# Tuning an antibody against an Actinopolyspora DUF2505 protein

The starting design is an antibody Fv that sits across a helix and a neighbouring strand of its target, a DUF2505 domain-containing protein from Actinopolyspora.

Target: MHNGNLRRMTRRIEHHSMSRRPAARIHAALTDADCLRERLGAAKDGTAEVVSHTVTEHETRFQLRQRLPEGELPTVIRGVLGGAPLLERSESWRVREEGHFVGEVAATLRRVPSTITGSLWLRDLTPAERSVPEGASEEERPRISEFALRGEVAVHLPFLSERAEELLAGQLELVIEREREIIADWLRRGG

Starting design: VH: QVQLVQSGAEVKKPGSSVKVSCKSSGGSIKRDIFSWVRQAPGQGLDWMGGIRPILGYKAYAQKFQGRVTISADIFSNTAYMELNSLTSEDTAVYFCARARKNQYGYSMDVWGQGTTVTVSS VL: QSALTQPPAVSGTPGQRVTISCSGSDSDIEYYFINWYQQFPGTAPKLLIYSDDKRPSVVPDRFSGSKSGTSASLAISGLQSEDEAEYYCAAQEGYSPTAVFGGGTQLTVL

Numbering is sequential along each chain. Binder residues are marked VH or VL, and unmarked residues are the target's. CDR-H2 lies along the helix from Leu174 to Asp185, CDR-H3 meets the strand at Met18, CDR-L1 faces Arg20 and Arg21, and CDR-L3 spans strand and helix.

All structures and outcomes here are computed, and none has been confirmed by experiment. Each mutant is built on the incumbent, the best design so far, and compared with it.

## 1. VL Tyr95Trp

Q: Does VL Tyr95Trp push predicted affinity up or down?

A: Up. The CDR-L3 tyrosine hydrogen-bonds to Ser17 and the Met18 backbone. Tryptophan keeps the Ser17 bond and reaches Ile26, Phe147 and Ile183, so its larger ring probably fills a hydrophobic pocket. This mutant becomes the incumbent.

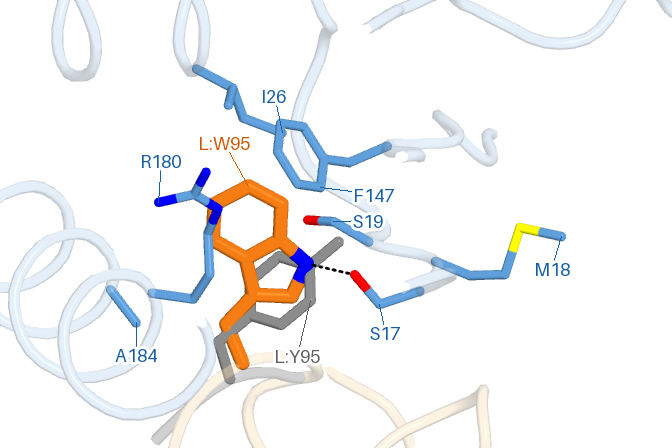
VL Tyr95Trp near Ser17, Ile26 and Phe147, with the old side chain gray, the new one orange and target residues blue. Here and below, any dashes link polar atoms that lie close in one sampled model; a bond that most other predictions lack is treated as absent in the text.

## 2. VL Tyr31Val/Phe33Tyr

Q: Would VL Tyr31Val/Phe33Tyr be a gain or a loss for predicted binding?

A: A large loss. In CDR-L1, VL Tyr31 rests against Arg21 and VL Phe33 covers Met18 through Arg20. The mutant has no reliable modelled placement, so neither change can be singled out.

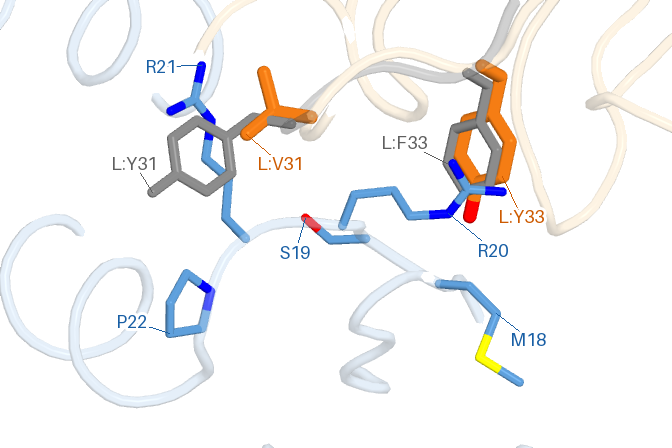
VL Tyr31Val/Phe33Tyr beside Met18, Ser19, Arg20 and Arg21.

## 3. VH Arg52Tyr/VL Tyr32Leu

Q: Gain, loss or no change in computed binding from VH Arg52Tyr/VL Tyr32Leu?

A: Loss, and a large one. VH Arg52 forms salt bridges with Glu177 and Glu181, while VL Tyr32 only grazes the target. Removing the charge is a plausible cause, but the pair yields no dependable structure to check.

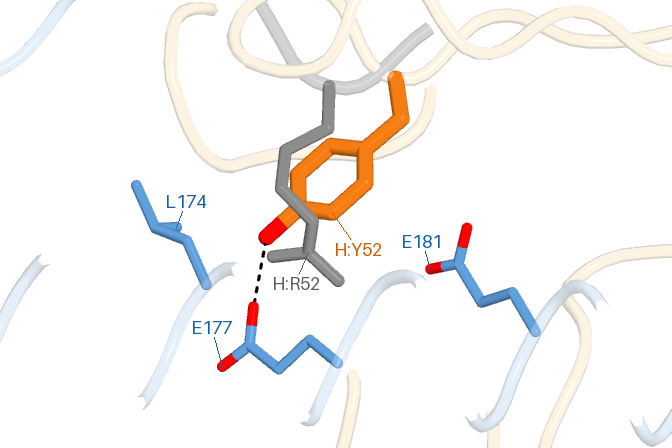
VH Arg52Tyr near Leu174, Glu177 and Glu181.

## 4. VH Tyr57Arg/VL Tyr31Asp

Q: Can VH Tyr57Arg/VL Tyr31Asp out-bind the incumbent in the prediction?

A: Yes, it can. VH Tyr57 hardly reaches the helix, whereas arginine pairs with Glu181 and Asp185. VL Asp31 keeps the tyrosine's contact with Arg21 and adds salt bridges to Arg21 and Arg25. Both complement the local charge, though their shares of the gain are unknown. Both carry forward.

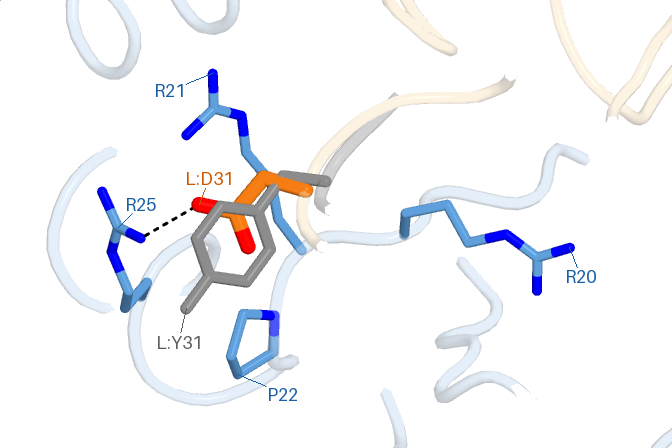
VL Tyr31Asp near Arg20, Arg21 and Arg25.

## 5. VL Phe33Asp/Trp95Gln

Q: Is the binder expected to bind better or worse after VL Phe33Asp/Trp95Gln?

A: Much worse. VL Phe33 touches Met18 and Ile144, and VL Trp95 sits against Ile26, Phe147 and Ile183. Smaller polar groups probably cannot replace that hydrophobic contact, although the mutant's position is too uncertain to inspect.

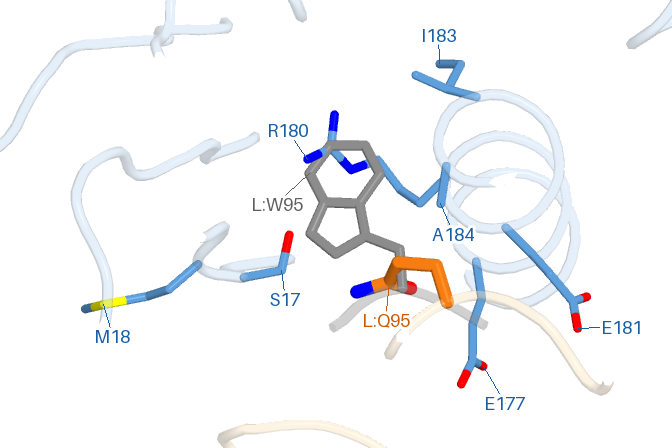
VL Trp95Gln among Ser17, Met18, Arg180 and Ile183.

## 6. VL Gly94Ser/Thr98His

Q: Which way does VL Gly94Ser/Thr98His move predicted affinity?

A: Up. VL Ser94 loses the glycine's backbone hydrogen bond to Arg180, and VL His98 lies against Arg188 without the threonine's hydrogen bond. Those contacts do not explain the gain, though neighbouring VL Trp95 and VL Ser96 pick up contacts with Glu181. This is the new incumbent.

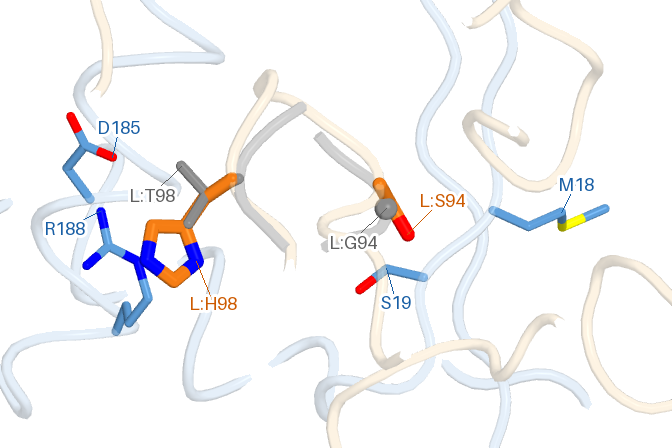
VL Gly94Ser/Thr98His with Met18, Ser19, Asp185 and Arg188.

## 7. VH Pro53Val

Q: Would VH Pro53Val be a gain or a loss for modelled binding?

A: Neither one. Proline and valine both lack lasting target contact at this CDR-H2 position, and nearby contacts merely shuffle. The incumbent stays.

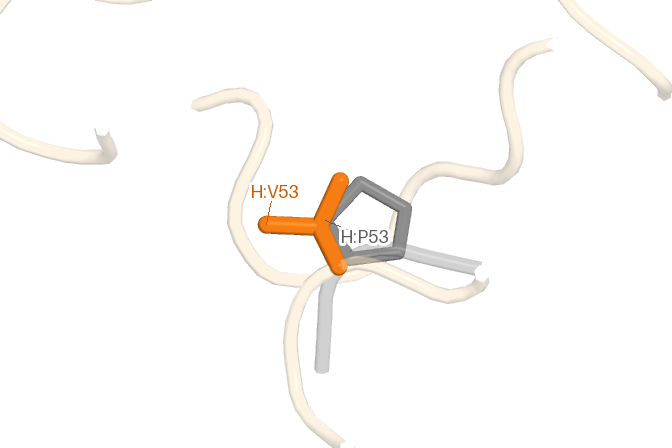
VH Pro53Val, with no target residue close enough to draw.

## 8. VL Ser96Lys

Q: Gain, loss or no change in predicted binding from VL Ser96Lys?

A: A large loss. Serine tucks against Glu181. Lysine adds a salt bridge to Asp185 but brings its positive charge near Arg188, and VH Arg57 loses close contact with Glu181 and Ile182. Repulsion and crowding may outweigh the new bridge.

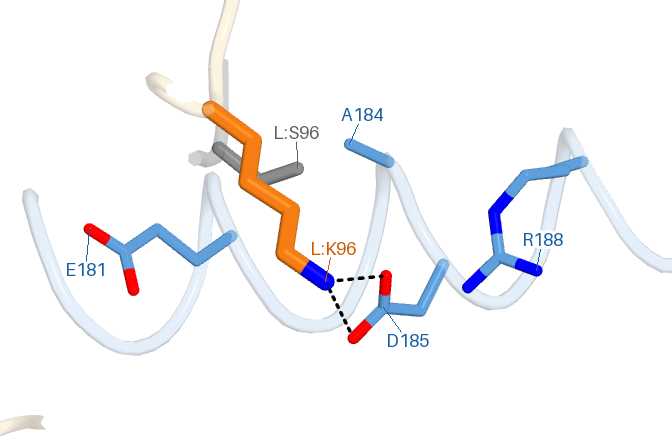
VL Ser96Lys near Glu181, Asp185 and Arg188.

## 9. VH Leu55Phe/VL Tyr32Ala

Q: Is VH Leu55Phe/VL Tyr32Ala predicted to out-bind the incumbent?

A: No, it falls short. Phenylalanine keeps the leucine's contacts with Leu174, Glu177 and Arg178 and adds Glu181, from which VH Arg57 and CDR-L3 loosen. Alanine gives up the hydrogen bond VL Tyr32 now makes to Arg21. Either change could be responsible.

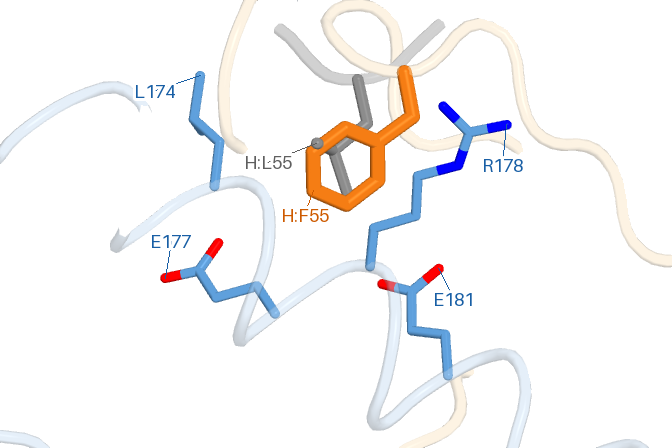
VH Leu55Phe beside Leu174, Glu177, Arg178 and Glu181.

## 10. VL Trp95Tyr/Ser96Asp

Q: Would modelled binding be better or worse after VL Trp95Tyr/Ser96Asp?

A: Far worse. Tyrosine withdraws from Ile26, Phe147 and Ile183, reversing the first mutant's change. Aspartate, replacing the serine against Glu181, pairs with Arg188 but sits near the like-charged Asp185. Both may contribute.

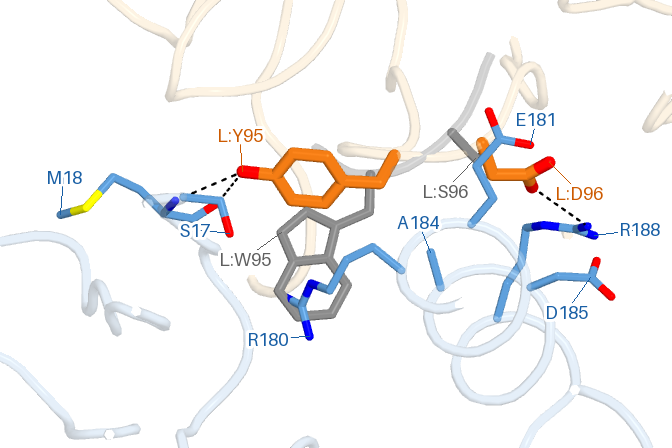
VL Trp95Tyr/Ser96Asp with Ser17, Glu181, Asp185 and Arg188.

## 11. VL Phe33Gln

Q: Does VL Phe33Gln send computed affinity up or down?

A: Down. The ring spans Met18, Ser19, Arg20 and Ile144, while glutamine just brushes Arg20. New hydrogen bonds from VL Ser51 to Arg20 apparently cannot make up for the lost surface contact.

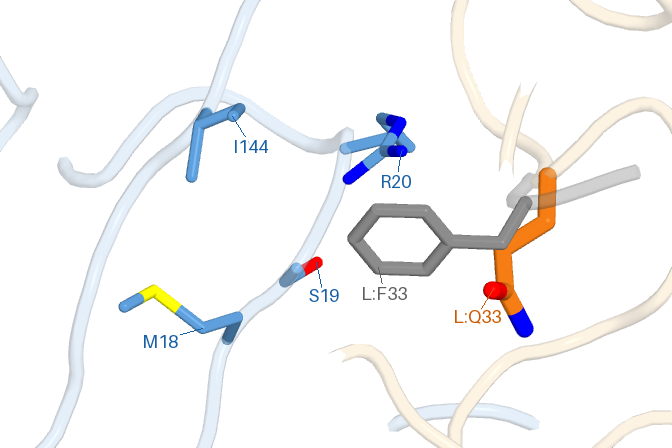
VL Phe33Gln near Met18, Ser19, Arg20 and Ile144.

## 12. VL Ser96Glu

Q: Is VL Ser96Glu a predicted gain or loss?

A: A large loss, with no trustworthy binding geometry. Glutamate would put a longer, acidic side chain where serine meets Glu181. Since lysine also fares badly, this spot probably suits a small, neutral residue.

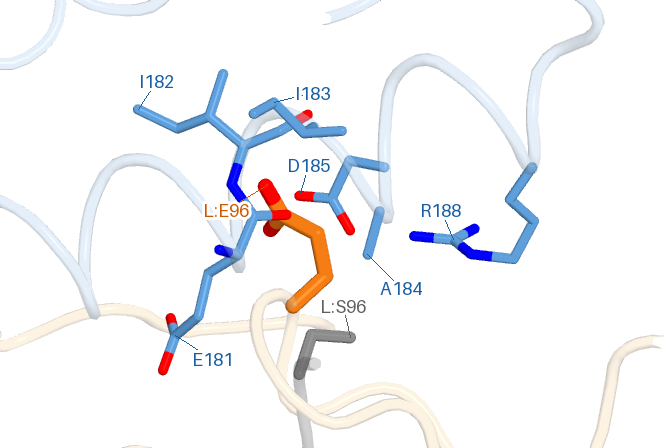
VL Ser96Glu overlaid on the incumbent's pose, near Glu181, Asp185 and Arg188.

## 13. VH Arg57Asn/VL Tyr32Pro

Q: Gain, loss or no change in expected binding from VH Arg57Asn/VL Tyr32Pro?

A: Loss, by a wide margin. Asparagine trades the arginine's salt bridges with Glu181 and Asp185 for a hydrogen bond to Glu181. Proline drops the tyrosine's bond to Arg21, and VL Asp31 loses its bridge there too. The two changes cannot be separated.

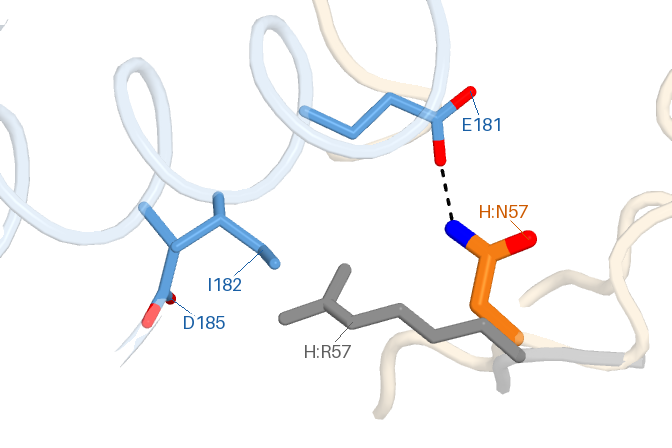
VH Arg57Asn beside Glu181, Ile182 and Asp185.

## 14. VL Glu93Met

Q: Can VL Glu93Met beat the incumbent's predicted binding?

A: No, it falls far short. Methionine touches Ala184 and Arg188 but gives up the glutamate's salt bridge to Arg21, and VL Tyr32 loses its bond to that arginine as well. The charge probably helps anchor the light chain.

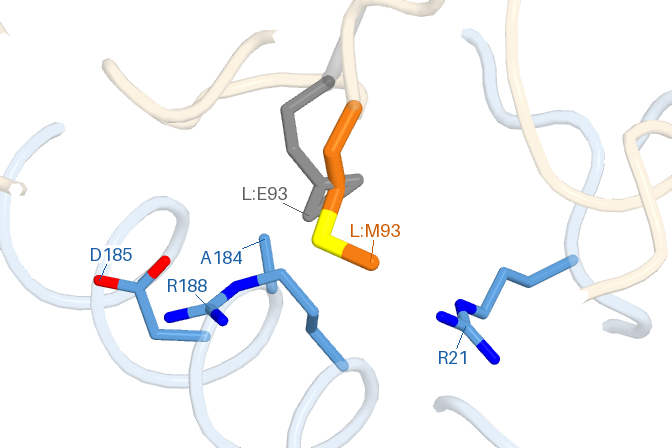
VL Glu93Met near Arg21, Ala184 and Arg188.

## What this target wants

The best design is mutant 6, predicted to bind far better than the start, with a confidently modelled interface. It carries VH Tyr57Arg and VL Tyr31Asp/Gly94Ser/Tyr95Trp/Thr98His.

Final design: VH: QVQLVQSGAEVKKPGSSVKVSCKSSGGSIKRDIFSWVRQAPGQGLDWMGGIRPILGRKAYAQKFQGRVTISADIFSNTAYMELNSLTSEDTAVYFCARARKNQYGYSMDVWGQGTTVTVSS VL: QSALTQPPAVSGTPGQRVTISCSGSDSDIEDYFINWYQQFPGTAPKLLIYSDDKRPSVVPDRFSGSKSGTSASLAISGLQSEDEAEYYCAAQESWSPHAVFGGGTQLTVL

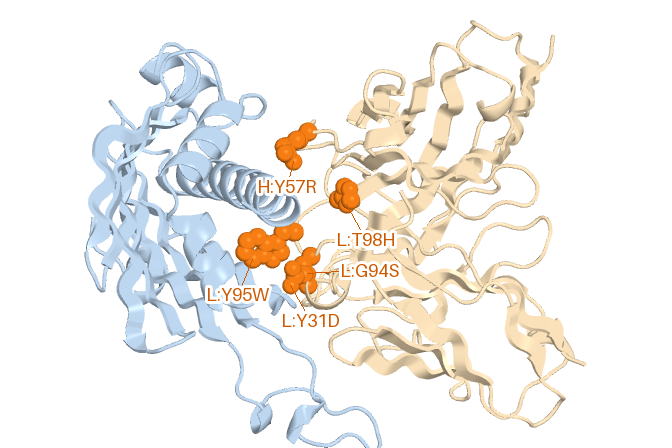
The final complex, with the target pale blue, the binder pale orange and side chains that differ from the start as orange spheres.

The predictions favor aromatic anchors: VL Trp95 against Ile26, Phe147 and Ile183, and VL Phe33 over Met18 and Ile144. Around them, they favor complementary charge. VH Arg52 and VH Arg57 face the acidic Glu177, Glu181 and Asp185, while VL Asp31 and VL Glu93 face the basic patch around Arg21. The evidence is most direct for VL positions 33, 93, 95 and 96, each changed alone. VL Ser94 and VL His98 are supported only as a pair.

The predictions argue against smaller polar replacements for the anchors, neutralizing VL Glu93, or putting either charge at VL 96, where serine fits beside both Asp185 and Arg188.